# Mutating a minibinder against an ACT domain-containing protein

The target was an ACT domain-containing protein from Hyphomicrobiales.

Target sequence: MTNLAQPFVLTLTCDDRAGIVAAVTSQLHVLDTNIVESNQYWDRATNCFFMRIAFTPSGETSADRIERGLAPVLGQFEMQGRLIDCRKVTS

Starting binder: QQIFEFYTNKNFNAVFAEVARFVEKLPKALGGYAAFFSFRAFEEDGYAVLNAEARFRFIEDGEPEEETFYFRFYRRLPQ

The two are predicted to dock like this:
């Protein structure tokens, strides 16, 4: 993470399904964010999917607005997720 | 190792979504699966740059094989 603005970090886990990455990233675009870094991996033995996304807002926004905007996608794919607002974390 | 380079005017979230759809379809056509996909975005020399890496696993002649593809996208930044 070398962006000057401190990012939001989202971690997601669920059973693997087609189209998760595209759906999550498309919704982040709708929410006017810019993905800075993302890592996804699939564990075929357990059929699990893991995704970690660091992103920054293009304009003013809040963690609450982002969580509300992501909720439909998280529900669609039955994902467990955690959003961290790194702008509010003290060093 | 194969590297694919592109110029684009699109938002990188949209590019990432398109690449992700491609990454998902390719291993199914080859009888394999995606094991890992990574995306990093940064700015350099007047360009926004997106580096993506996709790692596929499959069975070839009874042996496990892995193939890695790299994608790089450039978007010119406003002056």

All structures and binding effects here were computed, not measured, and may be mistaken.

## Alanine 41 to isoleucine

The starting binder served as the first template. Its Ala41, on the second strand, touched target Val36 and shared a backbone hydrogen bond with it. With isoleucine, predicted affinity fell sharply. No reliable pose emerged, so contacts could not explain the loss, though the branched side chain may have fitted poorly in this particular background.

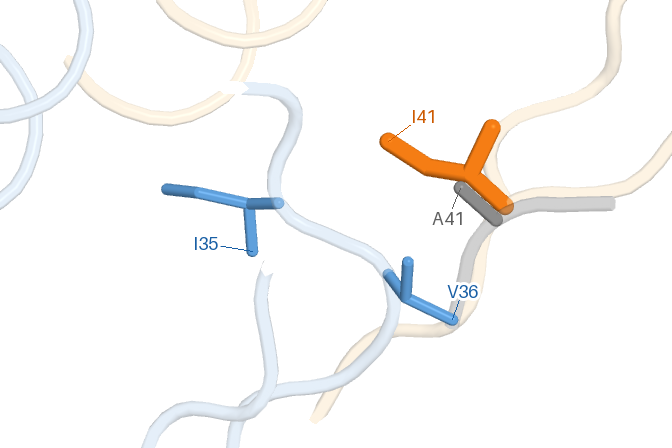
Alanine 41 to isoleucine beside target Ile35 and Val36, with the old side chain gray, the new one orange and target residues blue. Throughout, dashed lines are the polar contacts of just the one model drawn; the text goes by what most predictions agree on, which may be fewer bonds.

## Alanine 34 to isoleucine, phenylalanine 36 to arginine, phenylalanine 37 to methionine

Along the same strand, Ala34 touched target Trp42, Phe36 touched target Tyr41, and Phe37 lay against target Val21, Gln40 and Trp42. The mutations were predicted to make the binder more potent, and this mutant became the template. Ile34 and Arg36 kept their partners, while Met37 left target Val21 but retained the backbone bond to target Gln40. Isoleucine may have covered the tryptophan better, but no mutation could be credited separately.

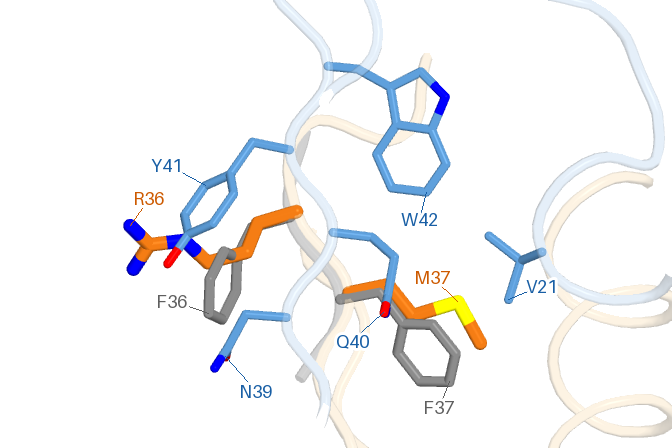
Phenylalanine 37 to methionine and phenylalanine 36 to arginine, with target Val21 and Asn39 through Trp42.

## Phenylalanine 39 to alanine

Binder Phe39 spread its ring across target Ile35, Val36, Glu37 and Ser38. With alanine, modelled recognition improved, and the mutation was carried forward. Only the backbone bond to target Ser38 remained here, but binder Asn11 gained hydrogen bonds to target Thr33 and Asn34. Removing the ring perhaps let the binder settle more comfortably.

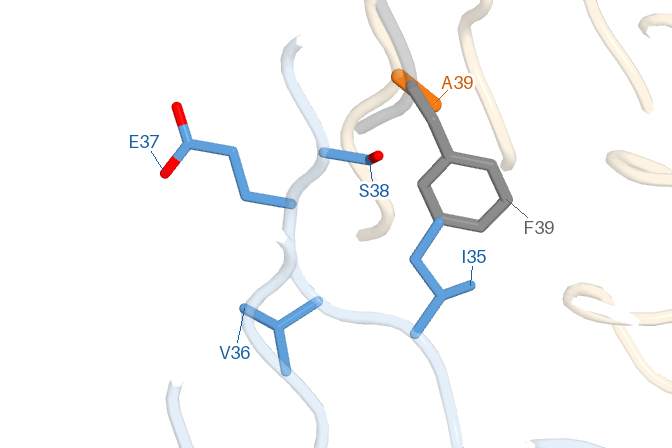
Phenylalanine 39 to alanine, opposite target Ile35 through Ser38.

## Alanine 20 to methionine, arginine 21 to leucine, methionine 37 to valine

On the binder's first helix, Ala20 touched target Val21 and Ala22, while Arg21 touched target Ala22 and hydrogen-bonded to target Ser26. Binder Met37 rested against target Trp42. Predicted binding was reduced, and the template stayed. Met20 reached the tryptophan and Val37 kept methionine's contacts, but Leu21 could not bond to the serine, one possible contributor to the decline.

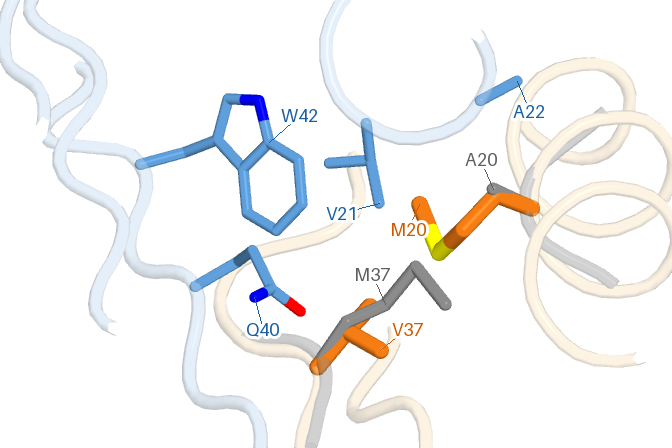
Methionine 37 to valine and alanine 20 to methionine, among target Val21, Ala22, Gln40 and Trp42.

## Alanine 20 to proline, arginine 21 to methionine, serine 38 to glycine

Binder Ala20 and Arg21 both met target Ala22, and binder Ser38 lay against target Asn39. This mutant was expected to bind far less avidly than the template. Pro20 and Met21 made no lasting contact, and Gly38 only grazed the target. Proline probably distorted the helix, while glycine may have loosened the strand.

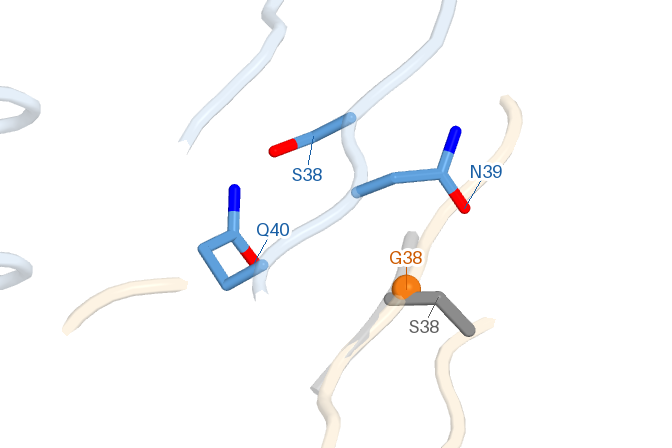
Serine 38 to glycine, beside target Ser38, Asn39 and Gln40.

## Isoleucine 34 to alanine, arginine 36 to tyrosine, alanine 39 to methionine

Binder Ile34 touched target Trp42, binder Arg36 touched target Tyr41, and binder Ala39 bonded to the backbone of target Ser38. Computed binding was impaired relative to the template. Ala34 still met the tryptophan, Tyr36 added a hydrogen bond to target Asn39, and Met39 reached target Ile35. Those gains plausibly failed to offset shrinking position 34 and enlarging position 39 again.

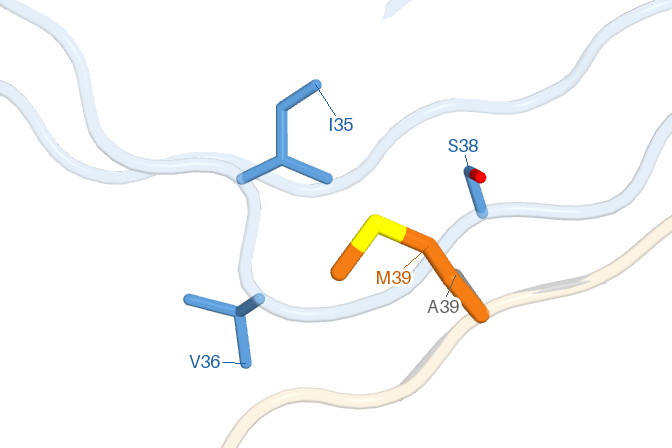
Alanine 39 to methionine, near target Ile35, Val36 and Ser38.

## Phenylalanine 16 to lysine, glutamate 24 to aspartate, arginine 36 to isoleucine

Binder Phe16 nestled among target Val21, Thr25, Ile35 and Gln40. Binder Glu24 hydrogen-bonded to the backbone of target Gly19, and binder Arg36 touched target Tyr41. Predicted affinity dropped far below the template's, and the binder could not be placed with confidence. A charge in phenylalanine's largely nonpolar site was the likeliest culprit, though the shorter aspartate may also have missed its bond.

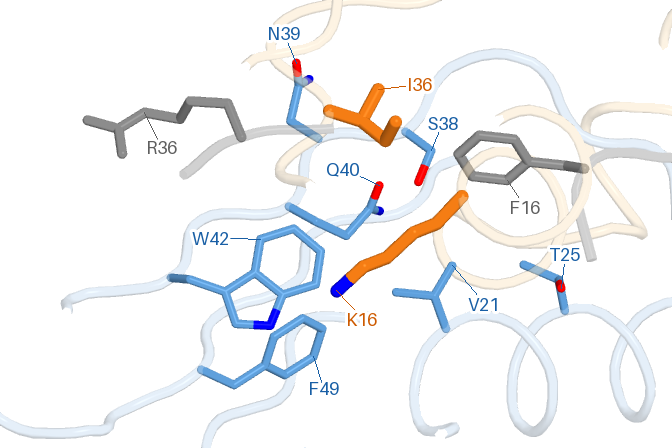
Phenylalanine 16 to lysine and arginine 36 to isoleucine, overlaid on the template's pose near target Val21, Thr25, Asn39 and Gln40.

## Glutamate 24 to proline, isoleucine 34 to leucine, alanine 41 to phenylalanine

Binder Glu24 bonded to target Gly19, binder Ile34 touched target Trp42, and binder Ala41 now met target Ile35 and Val36. The mutations were predicted to leave the binder much less potent than the template. Leu34 and Phe41 kept those partners, but Pro24 lost contact. Proline may have cost both the hydrogen bond and the helix's regularity.

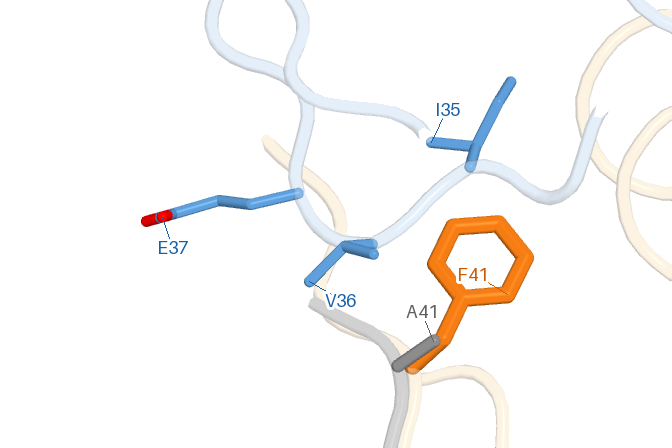
Alanine 41 to phenylalanine, beside target Ile35, Val36 and Glu37.

## Glutamate 24 to glycine, alanine 39 to lysine, alanine 41 to valine

Binder Glu24, Ala39 and Ala41 bonded to the backbones of target Gly19, Ser38 and Val36, respectively. Modelled recognition deteriorated severely against the template, with no dependable pose. Glycine removed the bonding side chain, and lysine may have crowded the paired strands, but the effects could not be separated.

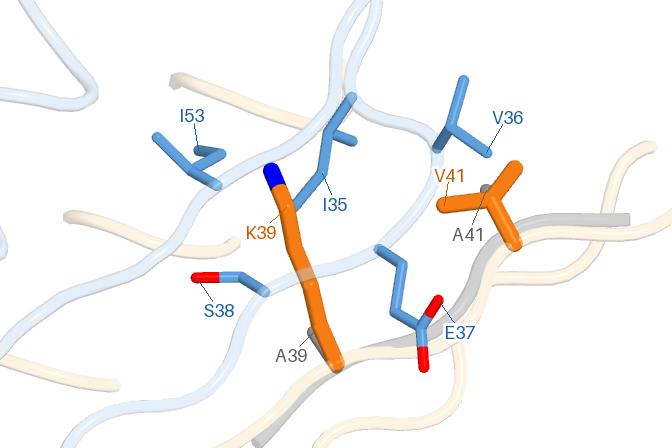
Alanine 39 to lysine and alanine 41 to valine, overlaid on the template's pose near target Ile35 through Ser38.

## Tyrosine 33 to arginine, alanine 35 to arginine, arginine 40 to tyrosine

Binder Tyr33 touched target Arg44, binder Ala35 paired with the backbone of target Trp42, and binder Arg40 brushed target Val36 and Glu37. Predicted binding was roughly maintained, and the template was kept. Arg35 preserved the pairing, Tyr40 leaned on target Glu37, and Arg33 put a like charge beside target Arg44. Gains and repulsion may have cancelled, or these side chains mattered little.

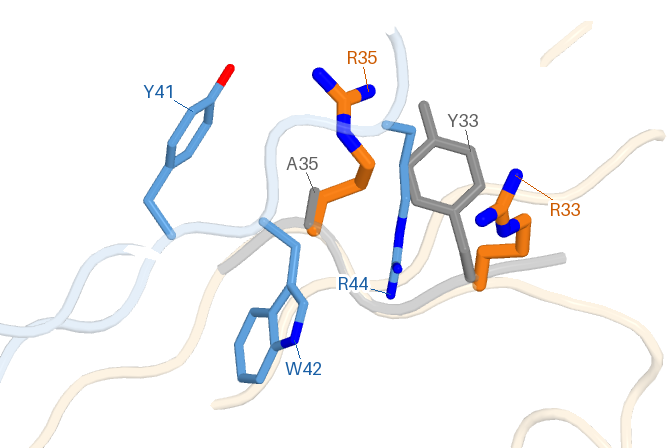
Alanine 35 to arginine and tyrosine 33 to arginine, with target Tyr41, Trp42 and Arg44.

## Alanine 35 to aspartate, alanine 39 to asparagine, leucine 50 to proline

Binder Ala35 and Ala39 paired with target Trp42 and Ser38, while Leu50, on the binder's third strand, skimmed target Ile35. The mutant was expected to bind much less avidly than the template, and no trustworthy complex formed. All the new residues are poor strand formers, so the binder's sheet may have suffered.

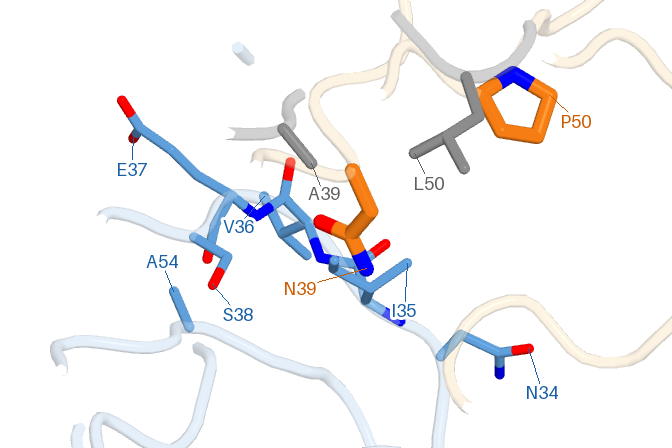
Alanine 39 to asparagine and leucine 50 to proline, overlaid on the template's pose near target Asn34 through Ser38.

## Asparagine 13 to serine, glutamate 24 to histidine, alanine 41 to leucine

Binder Asn13 touched target Leu28 and His29 and hydrogen-bonded to target Thr33 and Ile35. Binder Glu24 held target Gly19, and binder Ala41 met target Ile35 and Val36. Computed binding was badly impaired relative to the template, leaving the pose uncertain. Losing polar anchors at both ends of the helix was a plausible cause.

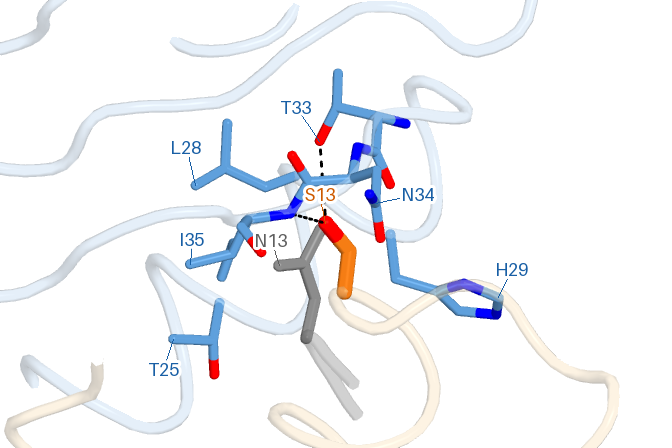
Asparagine 13 to serine, among target Leu28, His29, Thr33 and Ile35.

## Asparagine 13 to alanine, alanine 17 to aspartate, alanine 39 to glycine

Binder Asn13 bonded to target Thr33 and Ile35, binder Ala17 faced target Ala22, and binder Ala39 paired with target Ser38. Predicted affinity decreased steeply from the template's, without a credible pose. Alanine could not replace the amide's bonds, and aspartate probably sat badly against a methyl group, though neither effect was isolated.

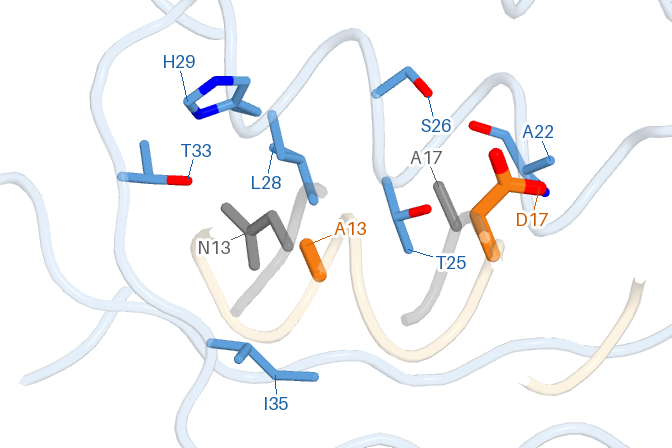
Asparagine 13 to alanine and alanine 17 to aspartate, overlaid on the template's pose near target Ala22, His29, Thr33 and Ile35.

## Asparagine 13 to glycine

Here binder Asn13, with its bonds to target Thr33 and Ile35, changed alone. The mutation was predicted to make the binder far less potent than the template. Gly13 merely brushed target Thr25, His29 and Ile35. Together with the serine and alanine mutants, this suggested that the amide was an important anchor.

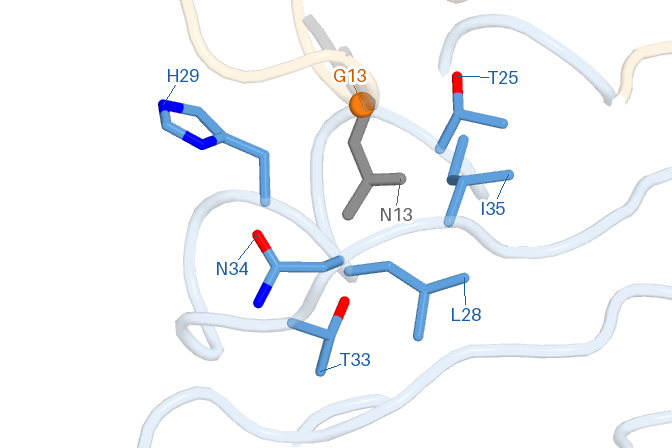
Asparagine 13 to glycine, among target Thr25, His29, Thr33 and Ile35.

## Isoleucine 34 to serine

Binder Ile34 lay against target Trp42. With serine, modelled recognition fell well short of the template's. Ser34 touched target Tyr41 instead, while binder Val23 and Glu24 met the tryptophan. The pose had apparently shifted, probably because a small polar side chain made a poor partner for the indole.

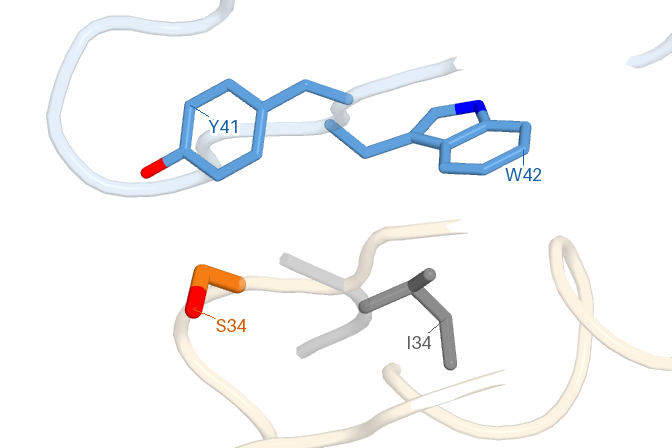
Isoleucine 34 to serine beside target Tyr41 and Trp42, with the template overlaid on the mutant's pose.

## Alanine 17 to leucine

Binder Ala17 faced target Ala22, helix against helix. With leucine, predicted binding was greatly reduced from the template's. Leu17 also reached target Ser26, but binder Asn13 lost target Leu28 and binder Phe16 lost target Gln40. The larger side chain probably wedged the helices apart.

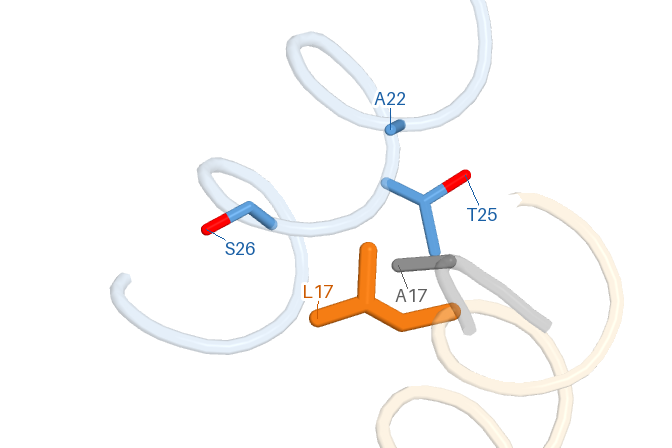
Alanine 17 to leucine, facing target Ala22, Thr25 and Ser26.

## Alanine 14 to leucine, alanine 17 to glycine, alanine 41 to isoleucine

Binder Ala14 touched target His29, binder Ala17 touched target Ala22, and binder Ala41 met target Ile35 and Val36. This mutant was expected to bind more avidly and became the template. Leu14 spanned target Ser26 and His29, and Gly17 scarcely touched the target. Ile41 rested against target Ile35 and kept its backbone bond.

Binder Asn13 gained a backbone bond to target Thr25, so glycine may have let the helices close up, though no mutation could be credited alone. Ile41 had been strongly disfavored in the starting binder, so its effect apparently depended on the other mutations present.

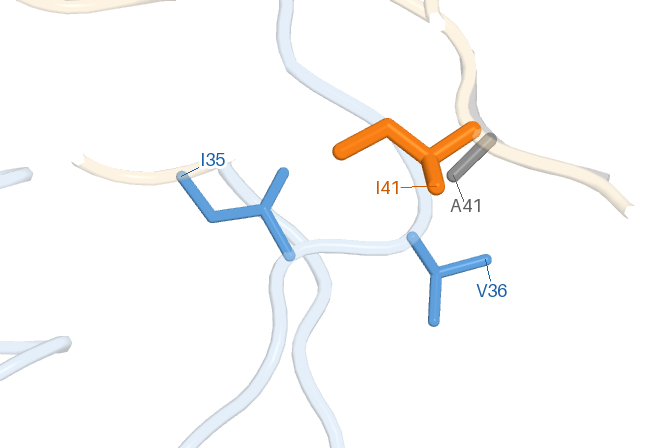
Alanine 41 to isoleucine, beside target Ile35 and Val36.

## Glutamate 63 to valine

Glu63, on the binder's fourth strand, had no persistent target contact. Computed binding was essentially preserved, and the template stayed. Val63 made no lasting contact either, which probably explained the indifference.

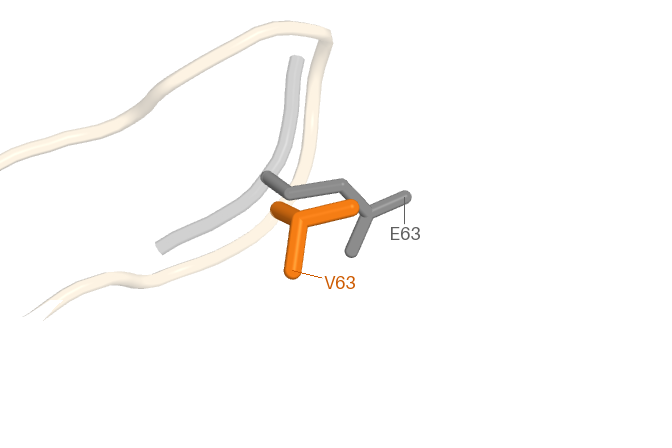
Glutamate 63 to valine, with no target residue near enough to draw.

## The final binder and what the predictions favored

The best design carried Leu14, Gly17, Ile34, Arg36, Met37, Ala39 and Ile41. It had a confidently modelled interface and was predicted to bind far better than the starting binder.

Final binder: QQIFEFYTNKNFNLVFGEVARFVEKLPKALGGYIARMSARIFEEDGYAVLNAEARFRFIEDGEPEEETFYFRFYRRLPQ

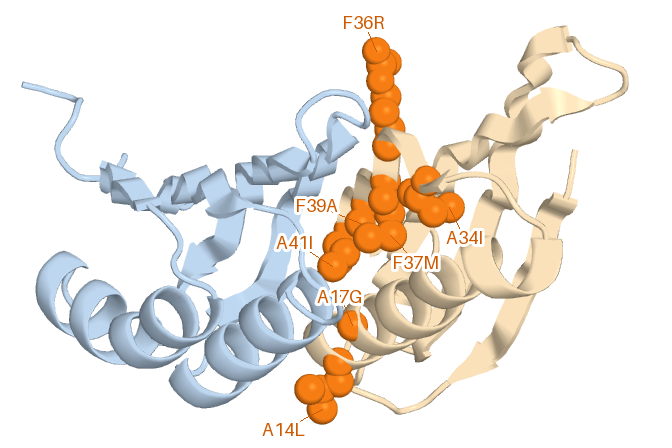
The final complex, with the target pale blue, the binder pale orange and the mutated side chains as orange spheres.

The predictions favored a binder strand pairing through positions 35, 37, 39 and 41 with the backbones of target Trp42, Gln40, Ser38 and Val36. They preferred a nonpolar residue such as isoleucine at binder position 34, against target Trp42, and alanine at 39. Isoleucine at 41 was favored only in combination.

On the binder's helix, they favored Asn13 bonding to target Thr33 and Ile35, and a very small residue at 17, opposite target Ala22. The best design also kept Phe16 against target Val21 and Thr25 and Glu24 bonded to target Gly19, and placed Leu14 against target His29.

The clearest things to avoid were losing the amide at 13, adding bulk at 17 and putting serine at 34. Prolines in the helix or sheet, and new charges at 16, 17 or 39, also accompanied large predicted losses, although only in combined mutants.